Engineer: The target is the bacterial ribonuclease VapC: MCKRREEGPEKVILVDTDVLIWVLRGREDIVRRFEEALEEKEGFVFITPVQEAEIFAGARKGEESLINSFLSSLKNIPIDSESGSRAGEYLAKYGKSHGTTLADAFVAAVASVNGLKLWTLNRKHFPMLKREDFFS

The starting nanobody, numbered sequentially rather than by an antibody scheme, is: QVQLVQSGGGLVQAGGSLRLSCAASVRIPSGYLLGWYRQAPGKQRELVADIFLRRLTNYADSGKGRFTISRDNAKNTVYLQMNRLKPEDTAVYYCHAGRYDDPEADAWGQGTQVTVSS

Folding the sequences together gives this model.
């Protein structure tokens, strides 16, 4: 994938679980921003199996169909060996000092390996990422 | 609580088309999943199509390529356009609205019969 310096990084994003939950809950400012990202001409909105796992883990009875409909309509990046190695590096460096979880490490790894900006409401969970690595 | 009122069913010959409508009693907030289900006699209710936000849609294989779900937010209405209808599409069709983490948001329309004659 070729990234464009003038348009690319802000348009190709990875969305963290906390943002996805607010989209599901219909918070207007987040929904508007999310729809804008989906409609951006050269933009891409991604998730990973980590966000899927986290949302389903918190699902109530009868919510599975709604969650499936939402998540299956989004692009999902598989977690590969390179992301696994990078997540391991993040855990070794930040696991004890910052309480970085395996889930956060994988999300950060997928974002880093694929050159994606991360959209999250909790940047403190991602000490391995720099300010420019986040979607604002 | 949202109340859903359906219209647009009826009898149609195979190969024909119908448009089902489902009007909500109030404006439907963001975050609602809107959809159509159907139930034939002796069968379980099954998803036909749903829509989240403006354009995030899913279709069951049985109607994919023939059915289109859409919504008109100004009219608080969701539609199911059904083309090239087959006798196998004969069922009672129900519209549905639901919201994540809000079981009291769950609402069903009254149902409308669609009958496709061969």
């Amino acid at each position: 994938m070729c990234k464009r310096r003038e348009e690319g990084p802000e348009k190709v994003i990875l969305v963290d679980t906390d943002v996805l939950i607010w989209v599901l809950r219909g918070r207007e400012d987040i929904v508007r921003r999310f729809e804008e990202a989906l409609e951006e001409k050269e933009g891409f909105v991604f998730i990973t199996p980590v966000q899927e796992a986290e949302i389903f883990a918190g699902a109530r009875k009868g919510e599975e169909s709604l969650i499936n409909s939402f998540l299956s309509s989004l692009k999902n990046i598989p977690i590969d060996s390179e992301s696994g190695s990078r997540a391991g590096e993040y855990l070794a460096k930040y696991g004890k000092s910052h309480g970085t979880t395996l889930a956060d490490a994988f999300v950060a790894a997928v974002a880093s390996v694929n050159g994606l900006k991360l959209w999250t409401l909790n940047r403190k969970h991602f000490p391995m990422l720099k300010r420019e690595d986040f979607f604002s | 609580q949202v109340q859903l009122v359906q219209s647009g069913g009826g009898l149609v010959q195979a190969g024909g088309s119908l448009r089902l409508s489902c009007a909500a009693s109030v404006r439907i907030p963001s975050g609602y999943l809107l959809g159509w289900y159907r139930q034939a006699p002796g069968k379980q209710r099954e998803l036909v199509a749903d829509i989240f936000l403006r354009r995030l849609t899913n279709y069951a294989d049985s109607g994919k390529g023939r059915f289109t779900i859409s919504r008109d937010n100004a009219k608080n209405t969701v539609y199911l356009q059904m083309n090239r209808l087959k006798p196998e599409d004969t069922a009672v069709y129900y519209c549905h609205a639901g919201r994540y983490d809000d079981p009291e948001a769950d609402a069903w329309g009254q149902g409308t019969q669609v009958t496709v004659s061969s």

Analyst: Every structure and binding effect here comes from computed models of the complex, with nothing measured.

Engineer: Would you keep the nanobody's p.Asp101Asn variant or drop it?

Analyst: Either way; predicted binding hardly shifts, so the starting sequence remains the working design. In CDR3, Asp101 forms salt bridges with target Arg25 and Arg60 but sits near the negative Glu63. Asparagine keeps the backbone hydrogen bond to target Glu63 while removing both the bridges and the repulsion, effects that may cancel.

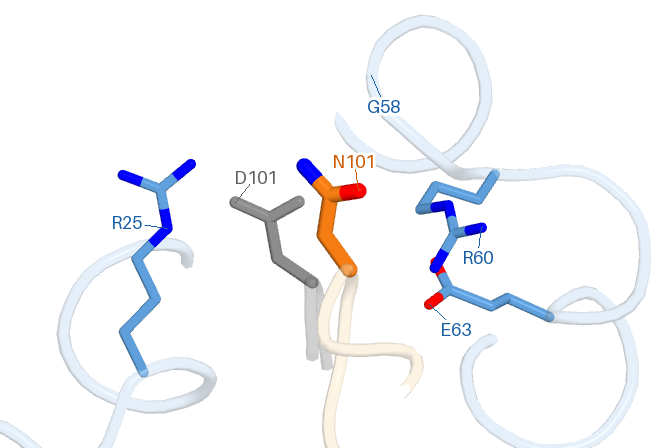
p.Asp101Asn near target Arg25, Arg60 and Glu63, with the old side chain gray, the new one orange and target residues blue. Here and below, any dashes link polar atoms that lie close in one sampled model; the description keeps to bonds found in a majority of the models.

Engineer: I only have budget for variants that improve binding. Does p.Leu53Gln/p.Leu56Met qualify?

Analyst: It doesn't; predicted binding goes down. In CDR2, Leu53 rests against target Val31, Phe34 and Glu35, and glutamine loses Phe34. Binder Met56 reaches that ring while retaining target Leu38, Phe70 and Ser73. A polar amide may suit this greasy patch poorly, though the substitutions can't be judged separately.

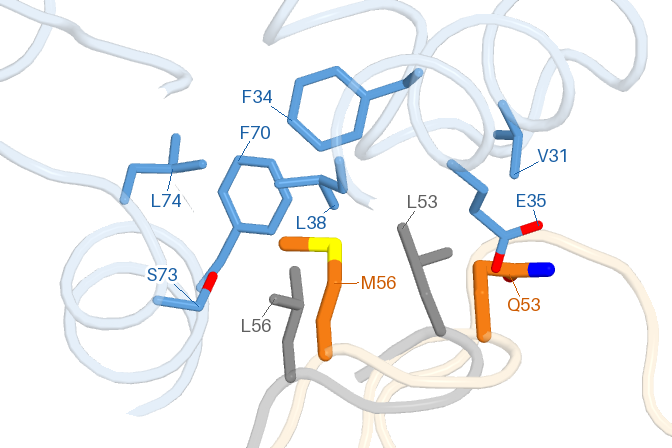
p.Leu53Gln/p.Leu56Met beside target Val31, Phe34, Leu38 and Phe70.

Engineer: Can I order p.Gly31Ser/p.Leu53Ala without worrying about losing binding?

Analyst: No, binding is predicted to drop. In CDR1, Ser31 only skims the target, as glycine does. Binder Ala53 loses target Val31 and Phe34, and neighboring Arg54 loses its backbone hydrogen bond to target Glu35. Shortening the leucine is a plausible cause, but it isn't isolated.

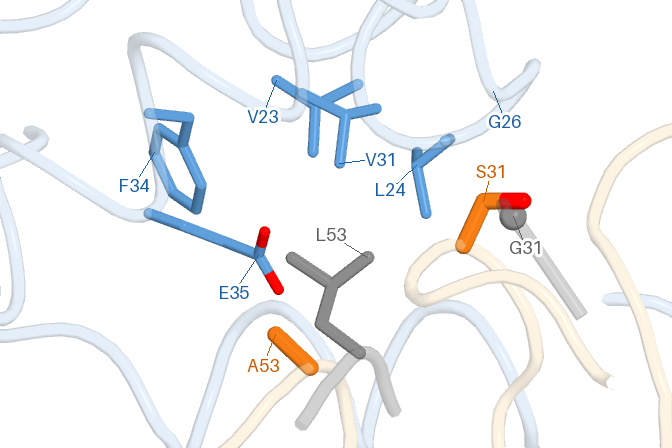
p.Gly31Ser/p.Leu53Ala with target Leu24, Gly26, Val31, Phe34 and Glu35.

Engineer: Should I keep or drop p.Arg99Thr?

Analyst: Drop it; modelled binding suffers. Arg99 in CDR3 hydrogen-bonds to the backbone of target Arg25, whereas threonine merely grazes target Leu66. Binder Asp101 also loses its salt bridge to target Arg60, so a short, branched residue may change how the loop sits.

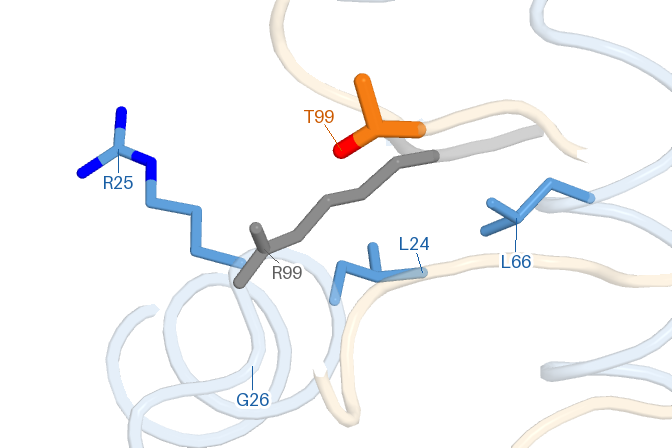
p.Arg99Thr near target Arg25 and Leu66.

Engineer: Does p.Ser30Met earn a place in the budget?

Analyst: It doesn't; predicted binding is flat. Ser30 in CDR1 lies against target Gly26 and Val31, while methionine only brushes Val31 and Glu35. The larger side chain apparently finds nothing to fill.

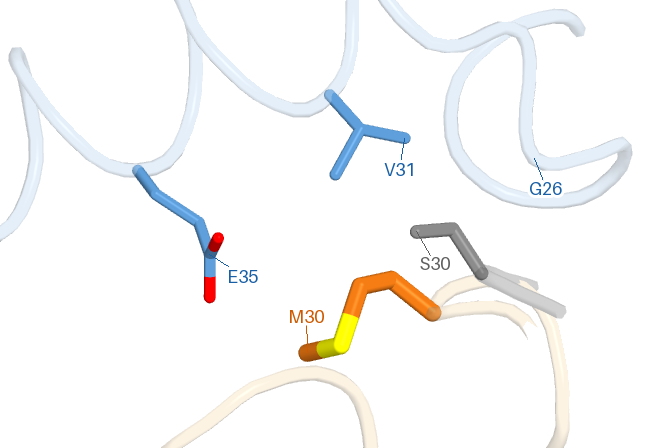
p.Ser30Met beside target Gly26, Val31 and Glu35.

Engineer: Can I order p.Phe52Ile without losing binding?

Analyst: Yes, binding is expected to hold steady, though the working design keeps Phe52. That CDR2 ring touches target Val23, Leu24 and Phe70. Isoleucine retains only Phe70, but binder Leu53 picks up target Val23, which may compensate.

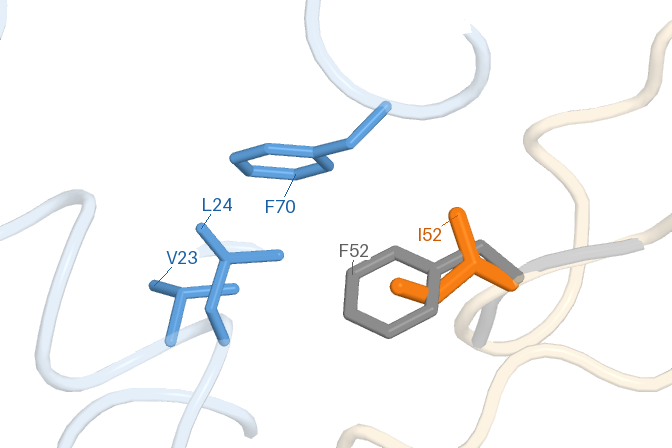
p.Phe52Ile with target Val23, Leu24 and Phe70.

Engineer: Would you keep p.Arg55Lys/p.Leu56Ile?

Analyst: Either way; computed binding stays about level, and neither substitution carries forward. In CDR2, Lys55 has less contact with target Glu39 than arginine does, while Ile56 still meets target Leu38, Phe70 and Ser73. Preserving charge at one position and hydrophobicity at the other probably explains the tolerance.

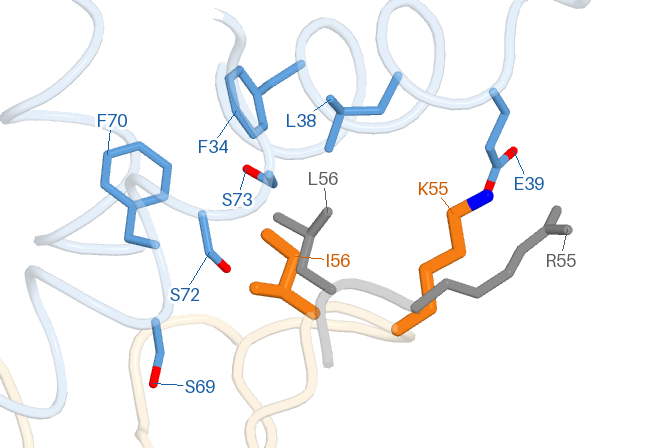
p.Arg55Lys/p.Leu56Ile near target Leu38, Glu39, Phe70 and Ser73.

Engineer: Does p.Asp101Glu qualify as an improvement?

Analyst: It qualifies; predicted binding goes up, and it joins the working design. Glutamate keeps the salt bridge to target Arg25 and the backbone hydrogen bond to target Glu63. It gives up the bridge to target Arg60, but its charge no longer crowds Glu63. The extra methylene seems to relieve repulsion while preserving an attraction that asparagine sacrifices.

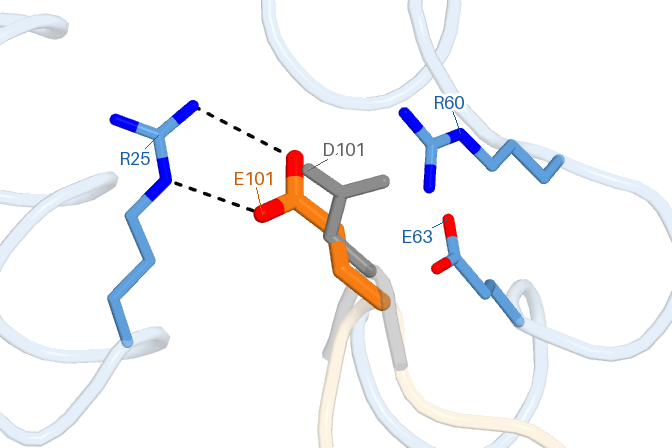
p.Asp101Glu among target Arg25, Arg60 and Glu63.

Engineer: Is p.Phe52Trp/p.Arg54Lys safe to order on that background?

Analyst: No, binding is expected to fall. Binder Trp52 trades target Val23 for Leu66. Binder Lys54 still touches target Glu35, but lacks arginine's backbone hydrogen bond there and its salt bridges to Glu35 and Glu39. Those losses, the bulkier ring, or both could be responsible.

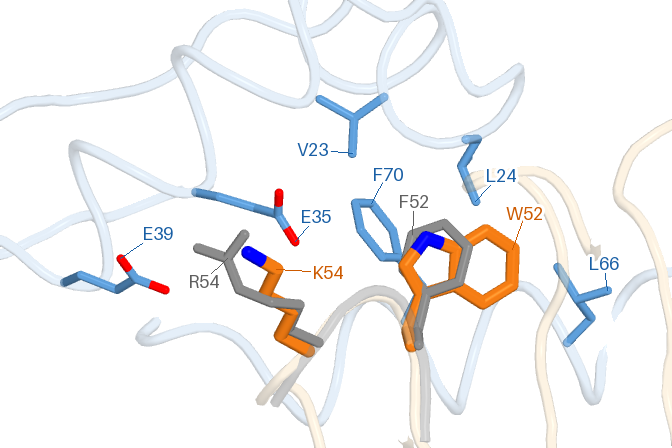
p.Phe52Trp/p.Arg54Lys with target Val23, Glu35, Glu39, Leu66 and Phe70.

Engineer: Would you keep p.Arg99Tyr or drop it?

Analyst: Drop it; predicted binding suffers. Tyrosine hydrogen-bonds to the backbone of target Arg25 just as arginine does, so the contacts don't explain the decline. Both threonine and tyrosine remove a positive charge, which might matter here.

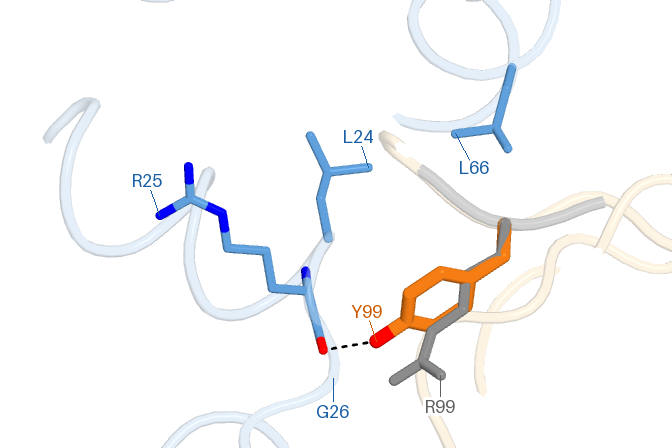
p.Arg99Tyr beside target Leu24, Arg25, Gly26 and Leu66.

Engineer: Is p.Gly31Asn worth the budget?

Analyst: It is; modelled binding rises, and the working design now carries Asn31 and Glu101. Where glycine scarcely reaches the target, asparagine hydrogen-bonds to the backbones of target Leu24 and Arg25 and leans on Gly26. Its amide appears well matched to the exposed backbone at this helix end, enough to outweigh binder Arg99 losing its own bond there.

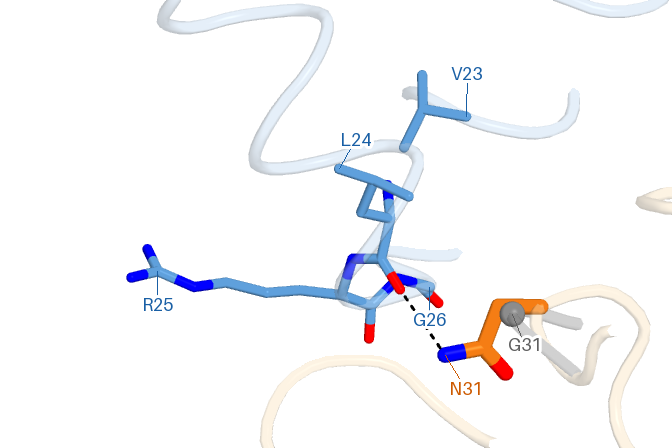
p.Gly31Asn alongside target Val23, Leu24, Arg25 and Gly26.

Engineer: Can I order p.Ser30Glu without worrying?

Analyst: Yes, predicted binding holds steady, though Ser30 stays in the working design. Serine now makes only glancing contact with target Val31. Glutamate puts a like charge near target Glu35 at little apparent cost, perhaps because water screens it at the interface's edge.

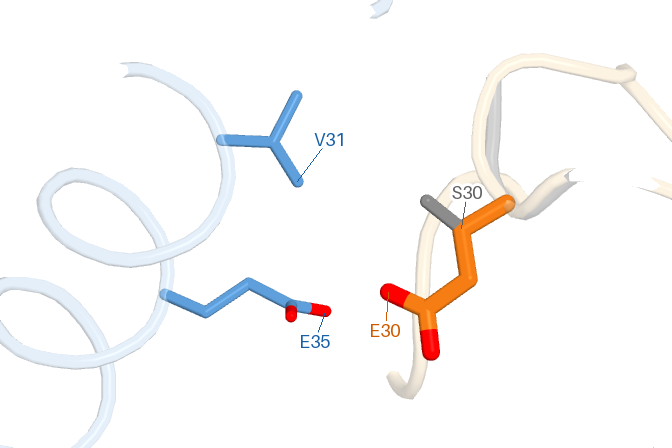
p.Ser30Glu near target Val31 and Glu35.

Engineer: Keep or drop p.Ser30Thr/p.Arg54Leu?

Analyst: Drop it; computed binding weakens. Binder Thr30 gains a hydrogen bond to target Glu35, but Leu54 forfeits arginine's backbone hydrogen bond and its salt bridges with target Glu35 and Glu39. Binder Asn31 also loses its bond to target Arg25. Since position 30 tolerates other substitutions, I suspect the leucine, which cannot pair with acidic groups.

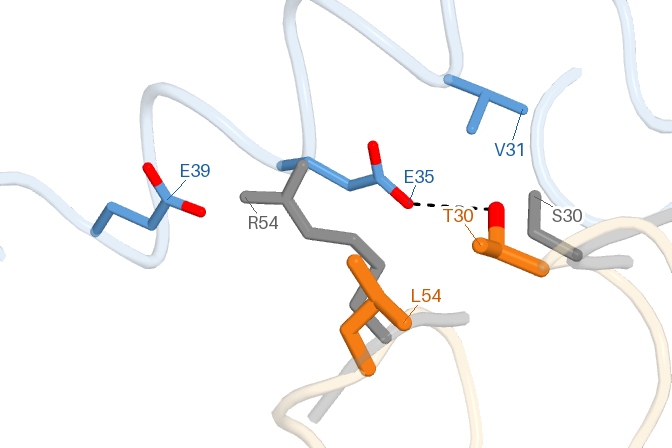
p.Ser30Thr/p.Arg54Leu with target Val31, Glu35 and Glu39.

Engineer: Does p.Asn31Tyr/p.Leu53Met qualify for the budget?

Analyst: It doesn't; predicted binding goes down. Binder Tyr31 lies against target Gly26 and Val31 without asparagine's hydrogen bonds to the backbone. Binder Met53 loses target Val23, and Arg54 next door disengages from target Glu35. The lost polar contacts probably matter, but either substitution could contribute.

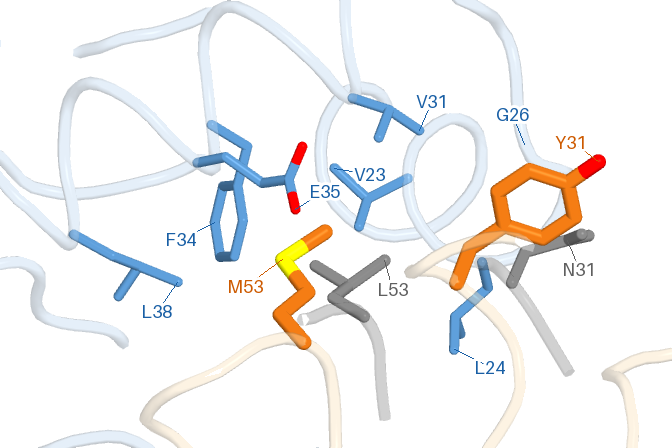
p.Asn31Tyr/p.Leu53Met near target Val23, Gly26, Val31, Phe34 and Glu35.

Engineer: Can I order p.Phe52Ser/p.Leu53Tyr without losing binding?

Analyst: No, predicted binding drops sharply. Binder Phe52 and Leu53 together cover target Val23, Leu24, Phe34 and Phe70. The variant can't be placed reliably, so its contacts are unknown. A small polar residue beside a bulky ring may simply fail to fit this hydrophobic surface.

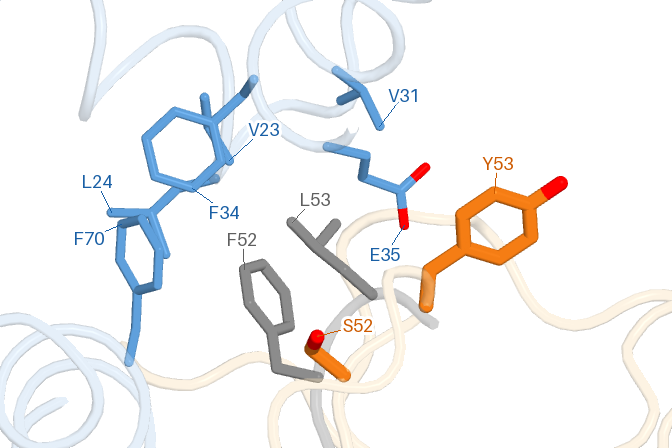
p.Phe52Ser/p.Leu53Tyr overlaid on the working design's pose, with target Val23, Leu24, Phe34 and Phe70.

Engineer: Would you keep p.Tyr100Lys?

Analyst: Drop it; modelled binding suffers badly. Tyr100 in CDR3 nestles among target Ile21, Leu24, Arg25, Glu63 and Ile67. With lysine, no dependable arrangement of the complex emerges. My inference is that this largely nonpolar pocket favors a broad ring over a flexible, charged chain.

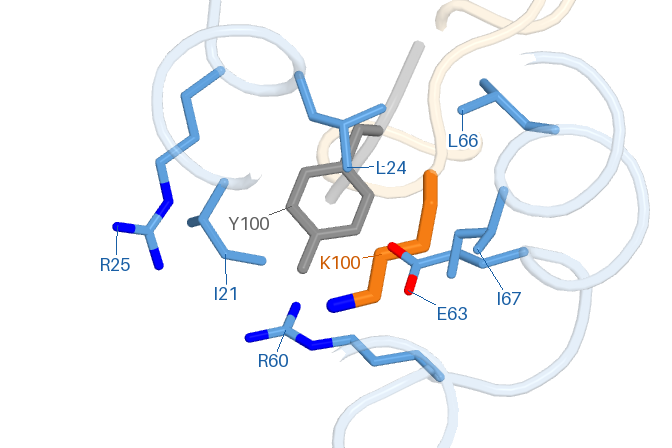
p.Tyr100Lys overlaid on the working design's pose, with target Ile21, Leu24, Arg25, Glu63 and Ile67.

Engineer: Does p.Gly98Ala/p.Tyr100Phe qualify as an improvement?

Analyst: It qualifies; predicted binding goes up, and both substitutions enter the working design. Binder Phe100 keeps tyrosine's neighbors, and Ala98, like glycine, only grazes target Leu66. Elsewhere, binder Leu56 gains target Leu74 while Leu53 loses target Val23, so the contacts offer no clear explanation. Alanine may stiffen CDR3, or the ring may bury more easily without its hydroxyl.

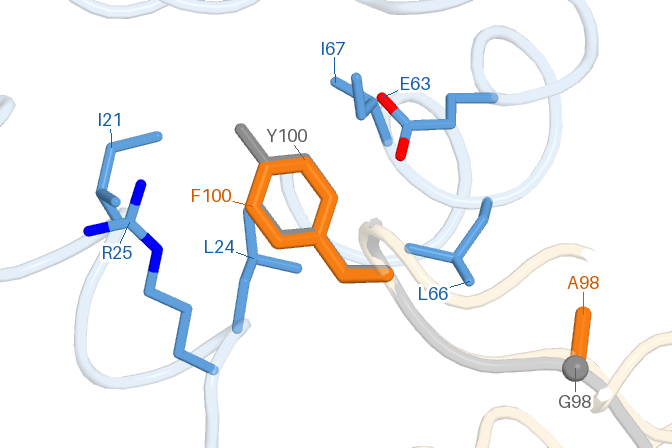
p.Gly98Ala/p.Tyr100Phe among target Ile21, Leu24, Arg25, Leu66 and Ile67.

Engineer: Which design is best overall?

Analyst: It is p.Gly31Asn/p.Gly98Ala/p.Tyr100Phe/p.Asp101Glu, with a confidently modelled interface and far better predicted binding than the start: QVQLVQSGGGLVQAGGSLRLSCAASVRIPSNYLLGWYRQAPGKQRELVADIFLRRLTNYADSGKGRFTISRDNAKNTVYLQMNRLKPEDTAVYYCHAARFEDPEADAWGQGTQVTVSS

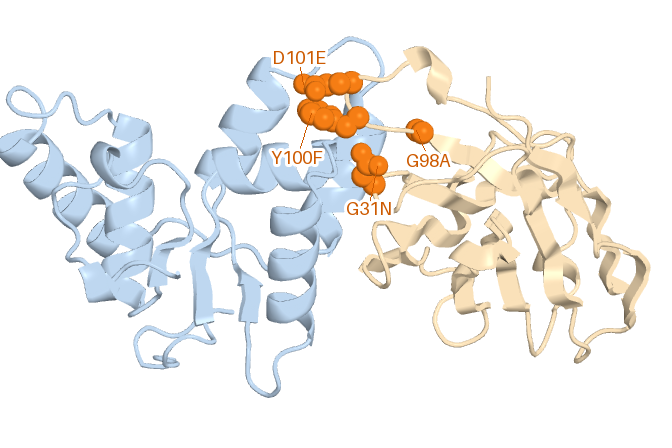
The final complex, with the target pale blue, the binder pale orange and side chains that differ from the start as orange spheres.

Engineer: What does this target want from a binder?

Analyst: The predictions favor a hydrophobic center with well-placed polar groups around it. Binder position 100 suits an aromatic ring against target Ile21, Leu24 and Ile67. Binder positions 52, 53 and 56 suit nonpolar side chains over target Leu24, Phe34, Leu38 and Phe70. Isoleucine is tolerated at 52 and 56, whereas every variant replacing Leu53 fares worse, though always with a second substitution.

Around that center, the models favor binder Asn31 for the backbone of target Leu24 and Arg25, and binder Glu101 to pair with target Arg25 without crowding Glu63. They also favor keeping the binder's Arg99, and Arg54 facing target Glu35, although Arg54's salt bridges are absent from the final model. Binder Asp50 and Asn58 hydrogen-bond to target Ser69 but remain untested, and binder position 30 looks permissive.

The predictions argue against lysine at binder position 100, small or polar replacements across 52 and 53, and trading the hydrogen-bonding side chains at 31 and 54 for hydrophobic bulk.